# Tuning a minibinder against a bacterial PC4-domain protein

The starting design is a helical minibinder of 82 residues that rests its third and fourth helices against strands and loops of its target, a bacterial transcriptional coactivator p15 (PC4) C-terminal domain-containing protein. All structures and binding outcomes here are computed, not measured in a laboratory.

Target sequence: MDFSELKKAVQKQVAINEPDFIKDNPDSLNIGYMELNPTQKIIFSLSTFKGKKYFSVRNWFQAESGDWAPTKKGVNLSFDKFAEFEDMVKLFAQAVQLDK

Starting binder sequence: SEAALAASIASQVRRLAKESPAFQKFEKGLGEDDLYLYQHYVNQVIRRSLELAKAQGGSISEAEVRAELDKYMKEFGERALQ

Here is the predicted structure of the unmutated complex.
């Protein structure tokens, strides 16, 4: 499936939760975010570059103007790494739950 | 035409970014995996410049494009590397 077809399918079938400041971009789709504080978010997104697909977990910050921009803090991983990433998230869940 | 204006602005921003100390510092601070961030920042300057040109009746000077670039990088460039 090319990225534009995938983007349409995700927008139809997944309960995505974009921050209000995100501008539409044919080469990306924001899936959701985590609020760190009022001026910093971690944005989870899909993107395409040179015909390959990536998922991203990346810090964005709000400047004094009220506008937001991404930072170098984050990762961009190809889709073939997602199963590995998901497995590591499951290990995090087990480890974090032990902190009682 | 609007397409010609956008293409002219895009060409100017790409050239001015290569000459900008702020953009050079930003690019130097990025890793290989982060080249798309450079493109994102270039695209935002293009978008803001095009919006300004449209608000001014469809034209923008190179000095005004440079001012938009410098303003954007003052606002975001160094903090993006922190």

On binder helix 3, L37, H40 and Y41 gather around target P70, while Y36 and the nearby loop residue D34 engage target R58. Helix 4 lays F76 against the target stretch from F61 to A69, and the binder's tail makes backbone hydrogen bonds with target K72 and K73. Each candidate is made from the running best, initially this design, and compared with it.

## 1. R48W+E75P

Binder R48 forms a salt bridge with target D67. Binder E75, in helix 4, touches target A63 and hydrogen-bonds to S65, but lies near the like charge of D67. What happens when both are replaced?

Prediction: The candidate ranks far worse and is dropped. It cannot be placed reliably on the target. Losing the salt bridge and putting proline in a helix are both plausible causes, which this pair does not separate.

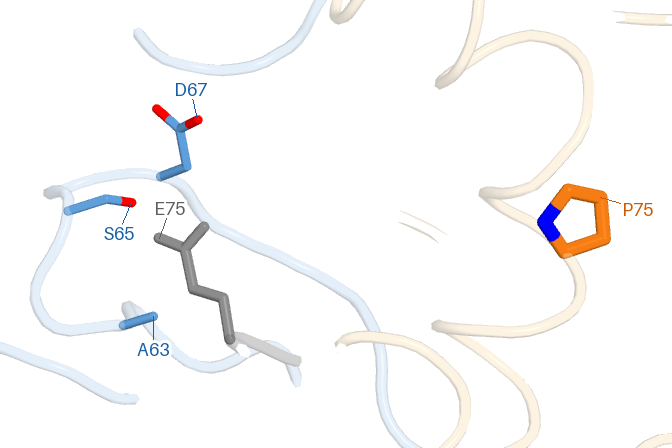
E75P is overlaid on the earlier pose near target A63, S65 and D67, with the old side chain gray, the new one orange and target residues blue. Here and below, any dashes link polar atoms that lie close in one sampled model; the text goes by what most predictions agree on, which may be fewer bonds.

## 2. E75Y

How does the binder fare if only E75, the partner of target A63 and S65, changes, this time to tyrosine?

Prediction: It scores far below the starting design, which stays. The binding arrangement becomes uncertain. Tyrosine removes the like charge near target D67, so the result suggests that glutamate's fit and hydrogen bond matter more than that repulsion.

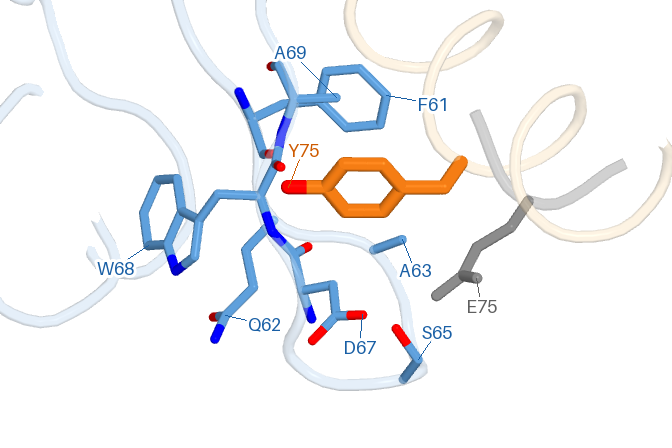
E75Y is overlaid on the earlier pose beside target F61, A63, S65 and D67.

## 3. R79W

Binder R79, in helix 4, lies against target F61. What does tryptophan do beside this aromatic ring?

Prediction: The mutation is predicted to be neutral and is not kept. W79 retains target F61 and adds T71, while binder F26 and L30 meet target K72. These extra contacts bring no evident advantage.

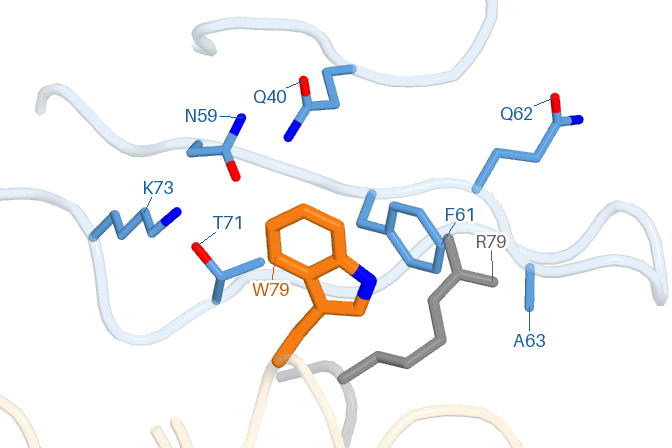
R79W is shown with target residues including F61, Q62, T71 and K73.

## 4. R48W+F76L

Binder R48 pairs with target D67, and binder F76 nestles among target F61, A63, D67, W68 and A69. Where does a candidate with tryptophan and leucine at these positions rank?

Prediction: It ranks worse, leaving the starting design in place. No dependable pose emerges. Leucine may cover the patch less fully than a flat ring, and tryptophan cannot form the salt bridge, but neither mutation is tested alone.

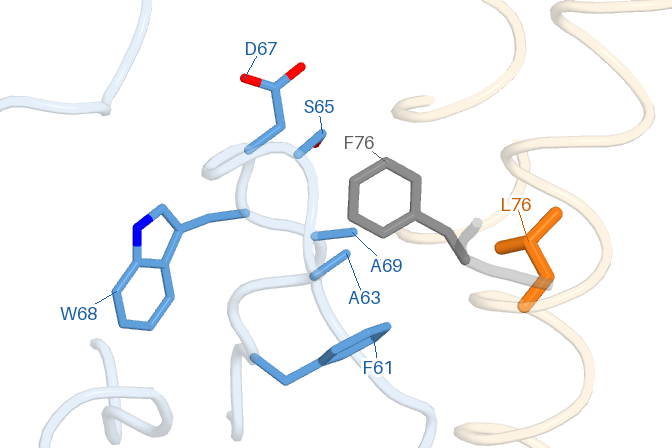
F76L is overlaid on the earlier pose among target F61, A63, D67, W68 and A69.

## 5. H40Y

Binder H40, in helix 3, rests on target P70. What follows from exchanging it for tyrosine?

Prediction: The candidate ranks better and becomes the running best. Y40 keeps target P70 and also reaches W60 and N25. Aromatic faces pack well against proline and tryptophan, and the larger ring probably spans this surface more completely than histidine does.

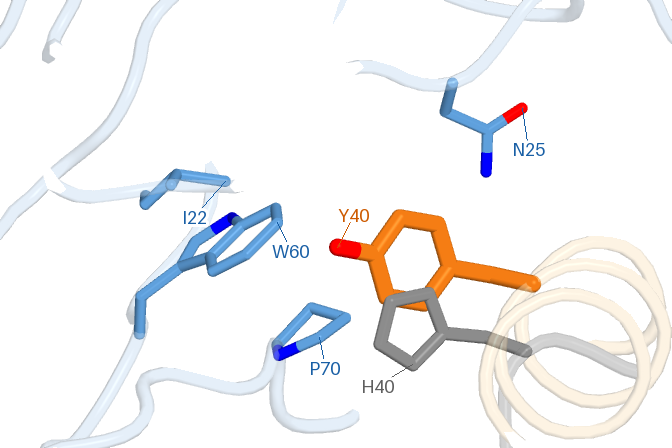
H40Y appears with target I22, N25, W60 and P70.

## 6. L35D+Q39S

Early in binder helix 3, L35 only grazes target F49, while Q39 contacts F49 and hydrogen-bonds to target D27. How do aspartate and serine compare?

Prediction: Together they score above the running best, and both are carried forward. D35 and S39 each sit against target F49, and binder R79 gains a hydrogen bond to the backbone of target Q62. The bond to D27 disappears, as does the salt bridge from binder D34 to target R58. Shorter side chains may let the helix settle around F49, though the credit belongs to the pair.

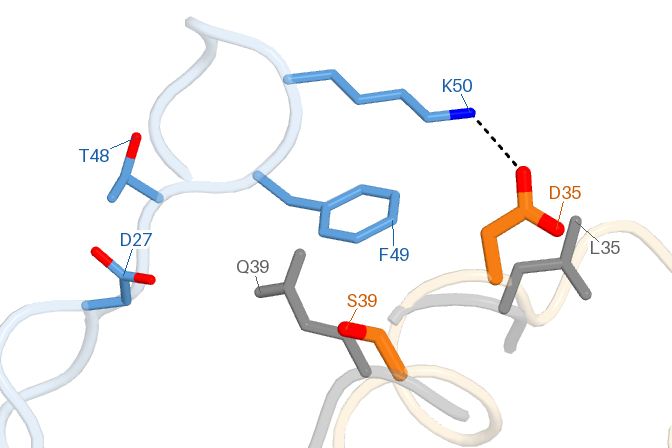
L35D+Q39S is shown beside target D27, T48, F49 and K50.

## 7. E78P

Binder E78, late in helix 4, makes no lasting contact with the target. What is the effect of proline here?

Prediction: The candidate ranks about the same and is not adopted. P78 also stays clear of the target. Binder E75 gains a hydrogen bond to the backbone of target S65, while binder R79 loses its bond to target Q62. Proline may be tolerated because the helix is near its end.

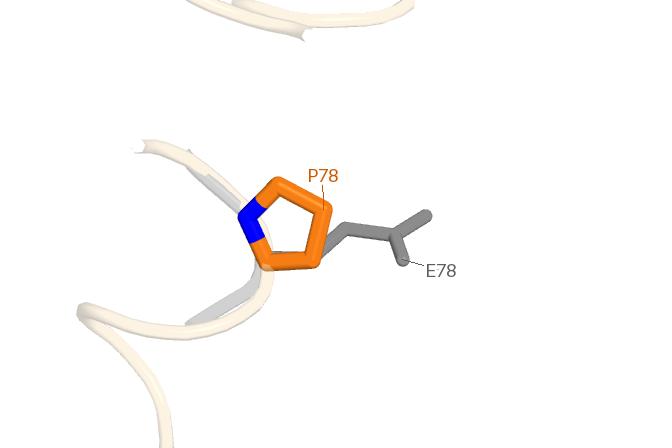
E78P is shown with no target residue near enough to draw.

## 8. L81K

Binder L81, at the end of helix 4, just brushes target K72. What happens when it becomes lysine?

Prediction: This mutation is predicted to be strongly deleterious, so leucine stays. With no trustworthy pose, the cause is uncertain. A positive charge may repel target K72, or leucine may help hold the binder's own tail in position.

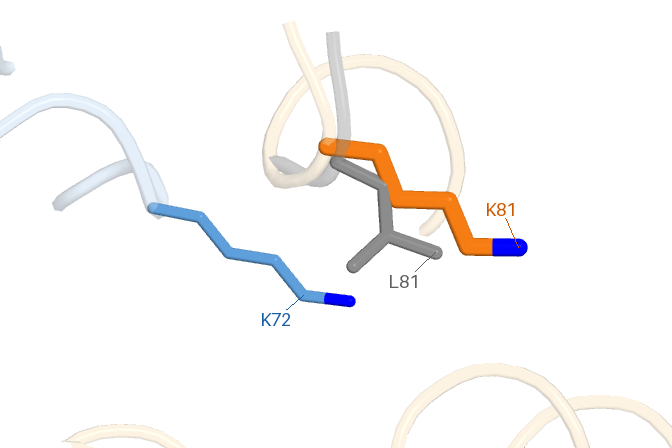
L81K is drawn next to target K72.

## 9. Y41F+A80L

Binder Y41 lies on target P70 and hydrogen-bonds to its backbone. Binder A80 shares a backbone-to-backbone hydrogen bond with target K72. How does removing a hydroxyl at the first and enlarging the second turn out?

Prediction: The pair scores far below the running best and is discarded. Its placement on the target is unresolved. Phenylalanine cannot donate the side-chain hydrogen bond, and leucine may crowd the closely spaced backbones; either or both could be responsible.

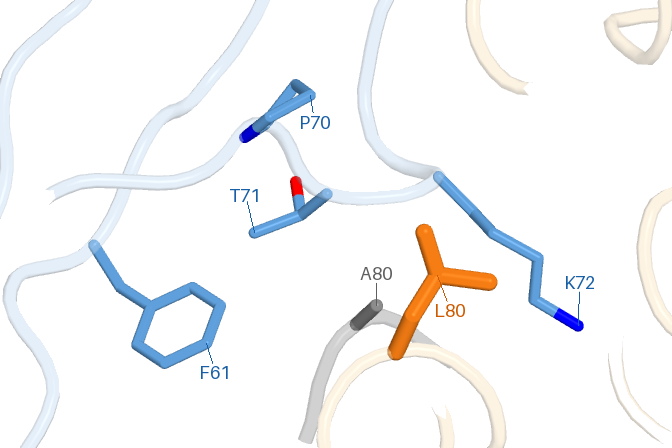
A80L is shown with target F61, P70, T71 and K72.

## 10. D34M

In the running best, the binder's loop residue D34 has only a glancing contact with target K72. How does methionine fare in its place?

Prediction: It ranks better, and D34M joins the running best. M34 lies against target K72, and binder Y36 recovers its packing and hydrogen bond with target R58. Flexible, nonpolar methionine probably suits the hydrocarbon stem of lysine, and the aspartate no longer has a salt bridge to give up.

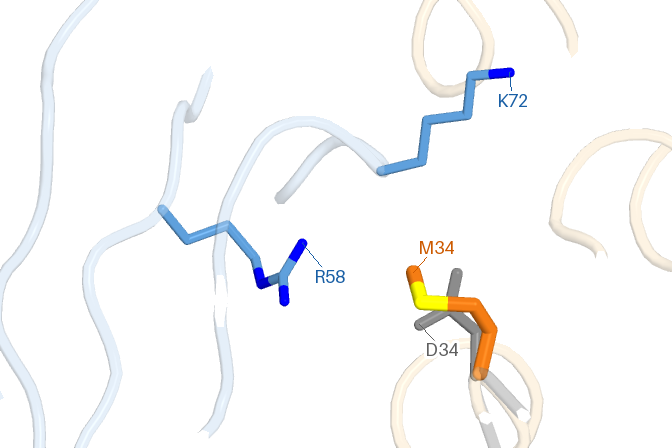
D34M appears with target R58 and K72.

## 11. Y40R

Binder Y40 now covers target W60 and P70. What does arginine, which can stack on aromatic rings, do here?

Prediction: The candidate ranks far worse, and tyrosine is retained. R40 still touches both target residues, and binder R47 gains contact with target K23, so the contacts alone do not explain the drop. A charged, flexible side chain may be costly to bury on this largely nonpolar patch.

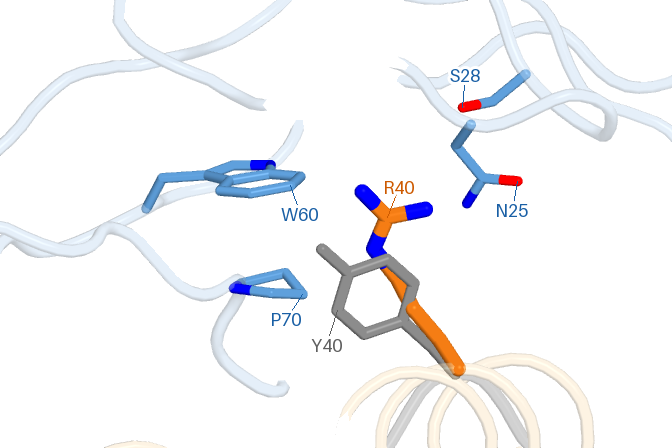
Y40R is shown with target N25, S28, W60 and P70.

## 12. A80N

Binder A80 holds target K72 through a bond between backbones. What comes of giving this position an amide side chain?

Prediction: A80N is predicted to be highly deleterious and is left out. N80 keeps that bond, adds one to the backbone of target P70 and touches T71. Farther away, binder E32 meets target Y54, and binder D33 engages target R58 and N76. However, binder D35 loses a salt bridge it has in the running best with target K50, and binder Y36 loses its packing with target F49 and hydrogen bond to R58. The larger residue may shift the whole binder into a less favorable position.

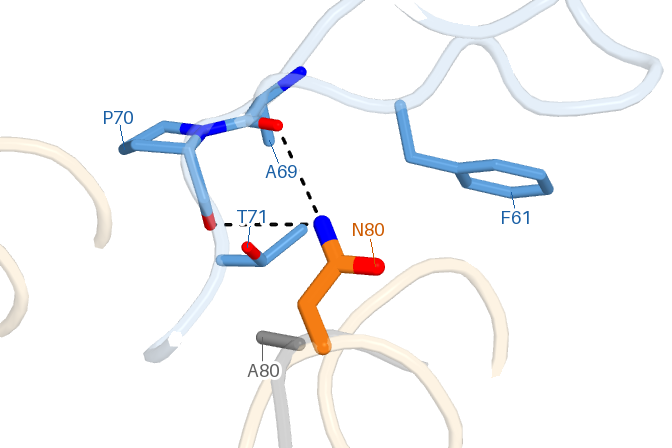
A80N is drawn among target F61, A69, P70 and T71.

## 13. F76H

Binder F76 currently contacts target F61, A63, D67 and A69. How does a smaller, polar ring compare?

Prediction: Histidine scores below phenylalanine, which remains. H76 hydrogen-bonds to target D67 and touches D67, W68 and A69, but no longer reaches F61 or A63. The new bond apparently does not repay the lost nonpolar packing.

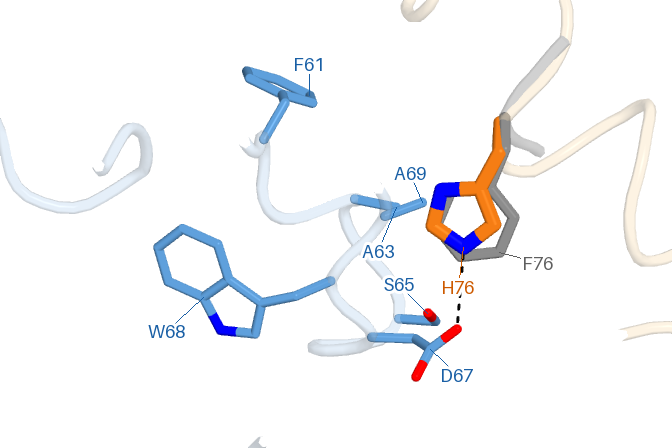
F76H is shown with target F61, A63, D67, W68 and A69.

## 14. Q82L

The binder's C-terminal residue, Q82, makes a backbone hydrogen bond to target K73. What happens with leucine there?

Prediction: The candidate scores far below the running best and is set aside. L82 makes the same bond, leaving the result unexplained by contacts. An exposed chain end may simply favor a polar side chain.

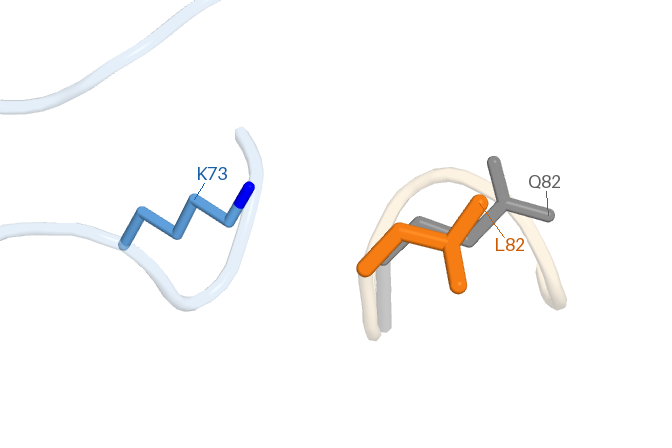
Q82L appears beside target K73.

## 15. Y36I

Binder Y36 touches target F49, R58 and N76 and hydrogen-bonds to R58. Where does isoleucine at this helix 3 position rank?

Prediction: It ranks worse, so Y36 stays. I36 contacts target F49, Y54 and N76 but lets go of R58, and the salt bridge from binder D35 to target K50 is lost. Tyrosine's reach and hydroxyl are probably what allow it to engage the arginine.

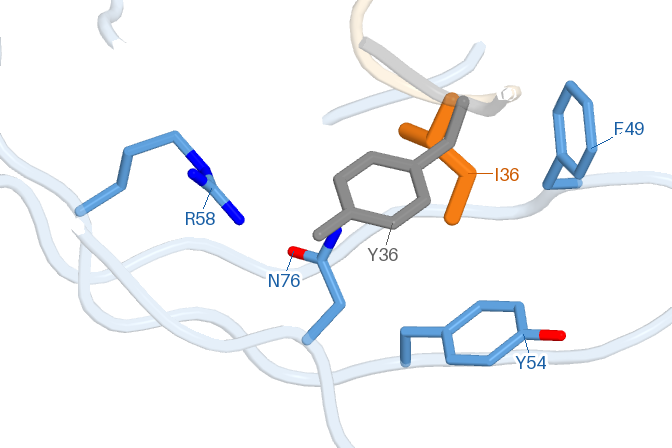
Y36I is shown with target F49, Y54, R58 and N76.

## 16. Y40K

What results when binder Y40, seated on target W60 and P70, becomes lysine?

Prediction: Lysine ranks far worse and is not kept. K40 makes no persistent contact with the target. Taken with histidine and arginine, this suggests that the site prefers a large, uncharged aromatic ring.

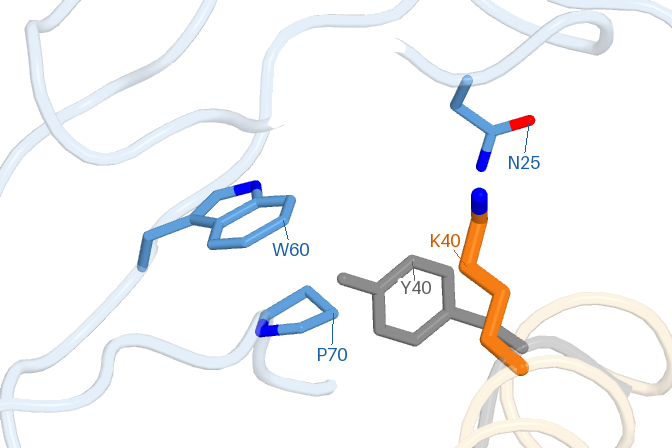
Y40K is drawn with target N25, W60 and P70.

## What this target wants

The best design overall carries D34M+L35D+Q39S+H40Y. It ranks far better than the starting design, and its interface is predicted with confidence.

Final binder sequence: SEAALAASIASQVRRLAKESPAFQKFEKGLGEDMDYLYSYYVNQVIRRSLELAKAQGGSISEAEVRAELDKYMKEFGERALQ

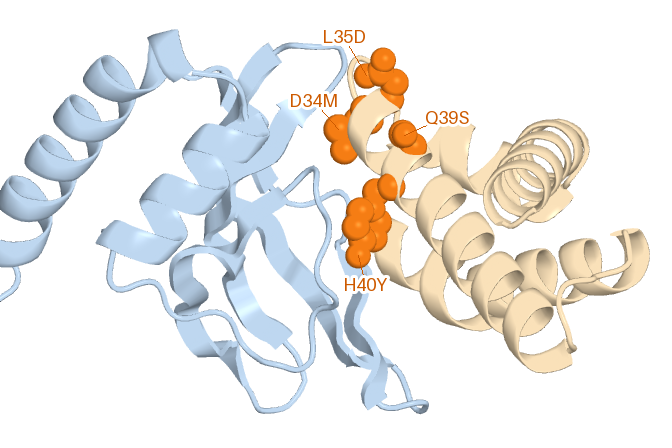
The final complex shows the target in pale blue and the binder in pale orange, with side chains that differ from the start as orange spheres.

The predictions favor an interface built on aromatic binder residues: Y40 on target W60 and P70, Y36 against target F49, R58 and N76, and F76 on the patch around target F61 and A63. Binder L37 and Y41 complete the packing around P70, and binder R48 pairs with target D67, though none of these three is tested alone.

At the edges, the models favor nonpolar M34 against target K72, the short polar pair D35 and S39 beside target F49 with D35 bridging to K50, and E75 hydrogen-bonding to target S65. The binder's tail, whose backbone bonds to target K72 and K73, does best with small A80, nonpolar L81 and polar Q82.

The predictions argue against a positive charge at binder position 40 or 81, extra bulk at 80, tyrosine at 75, leucine at 82, and smaller replacements for the rings at 36 and 76. Added contacts alone are not enough to improve predicted binding; the favored side chains fit their own patch while leaving the aromatic anchors in place.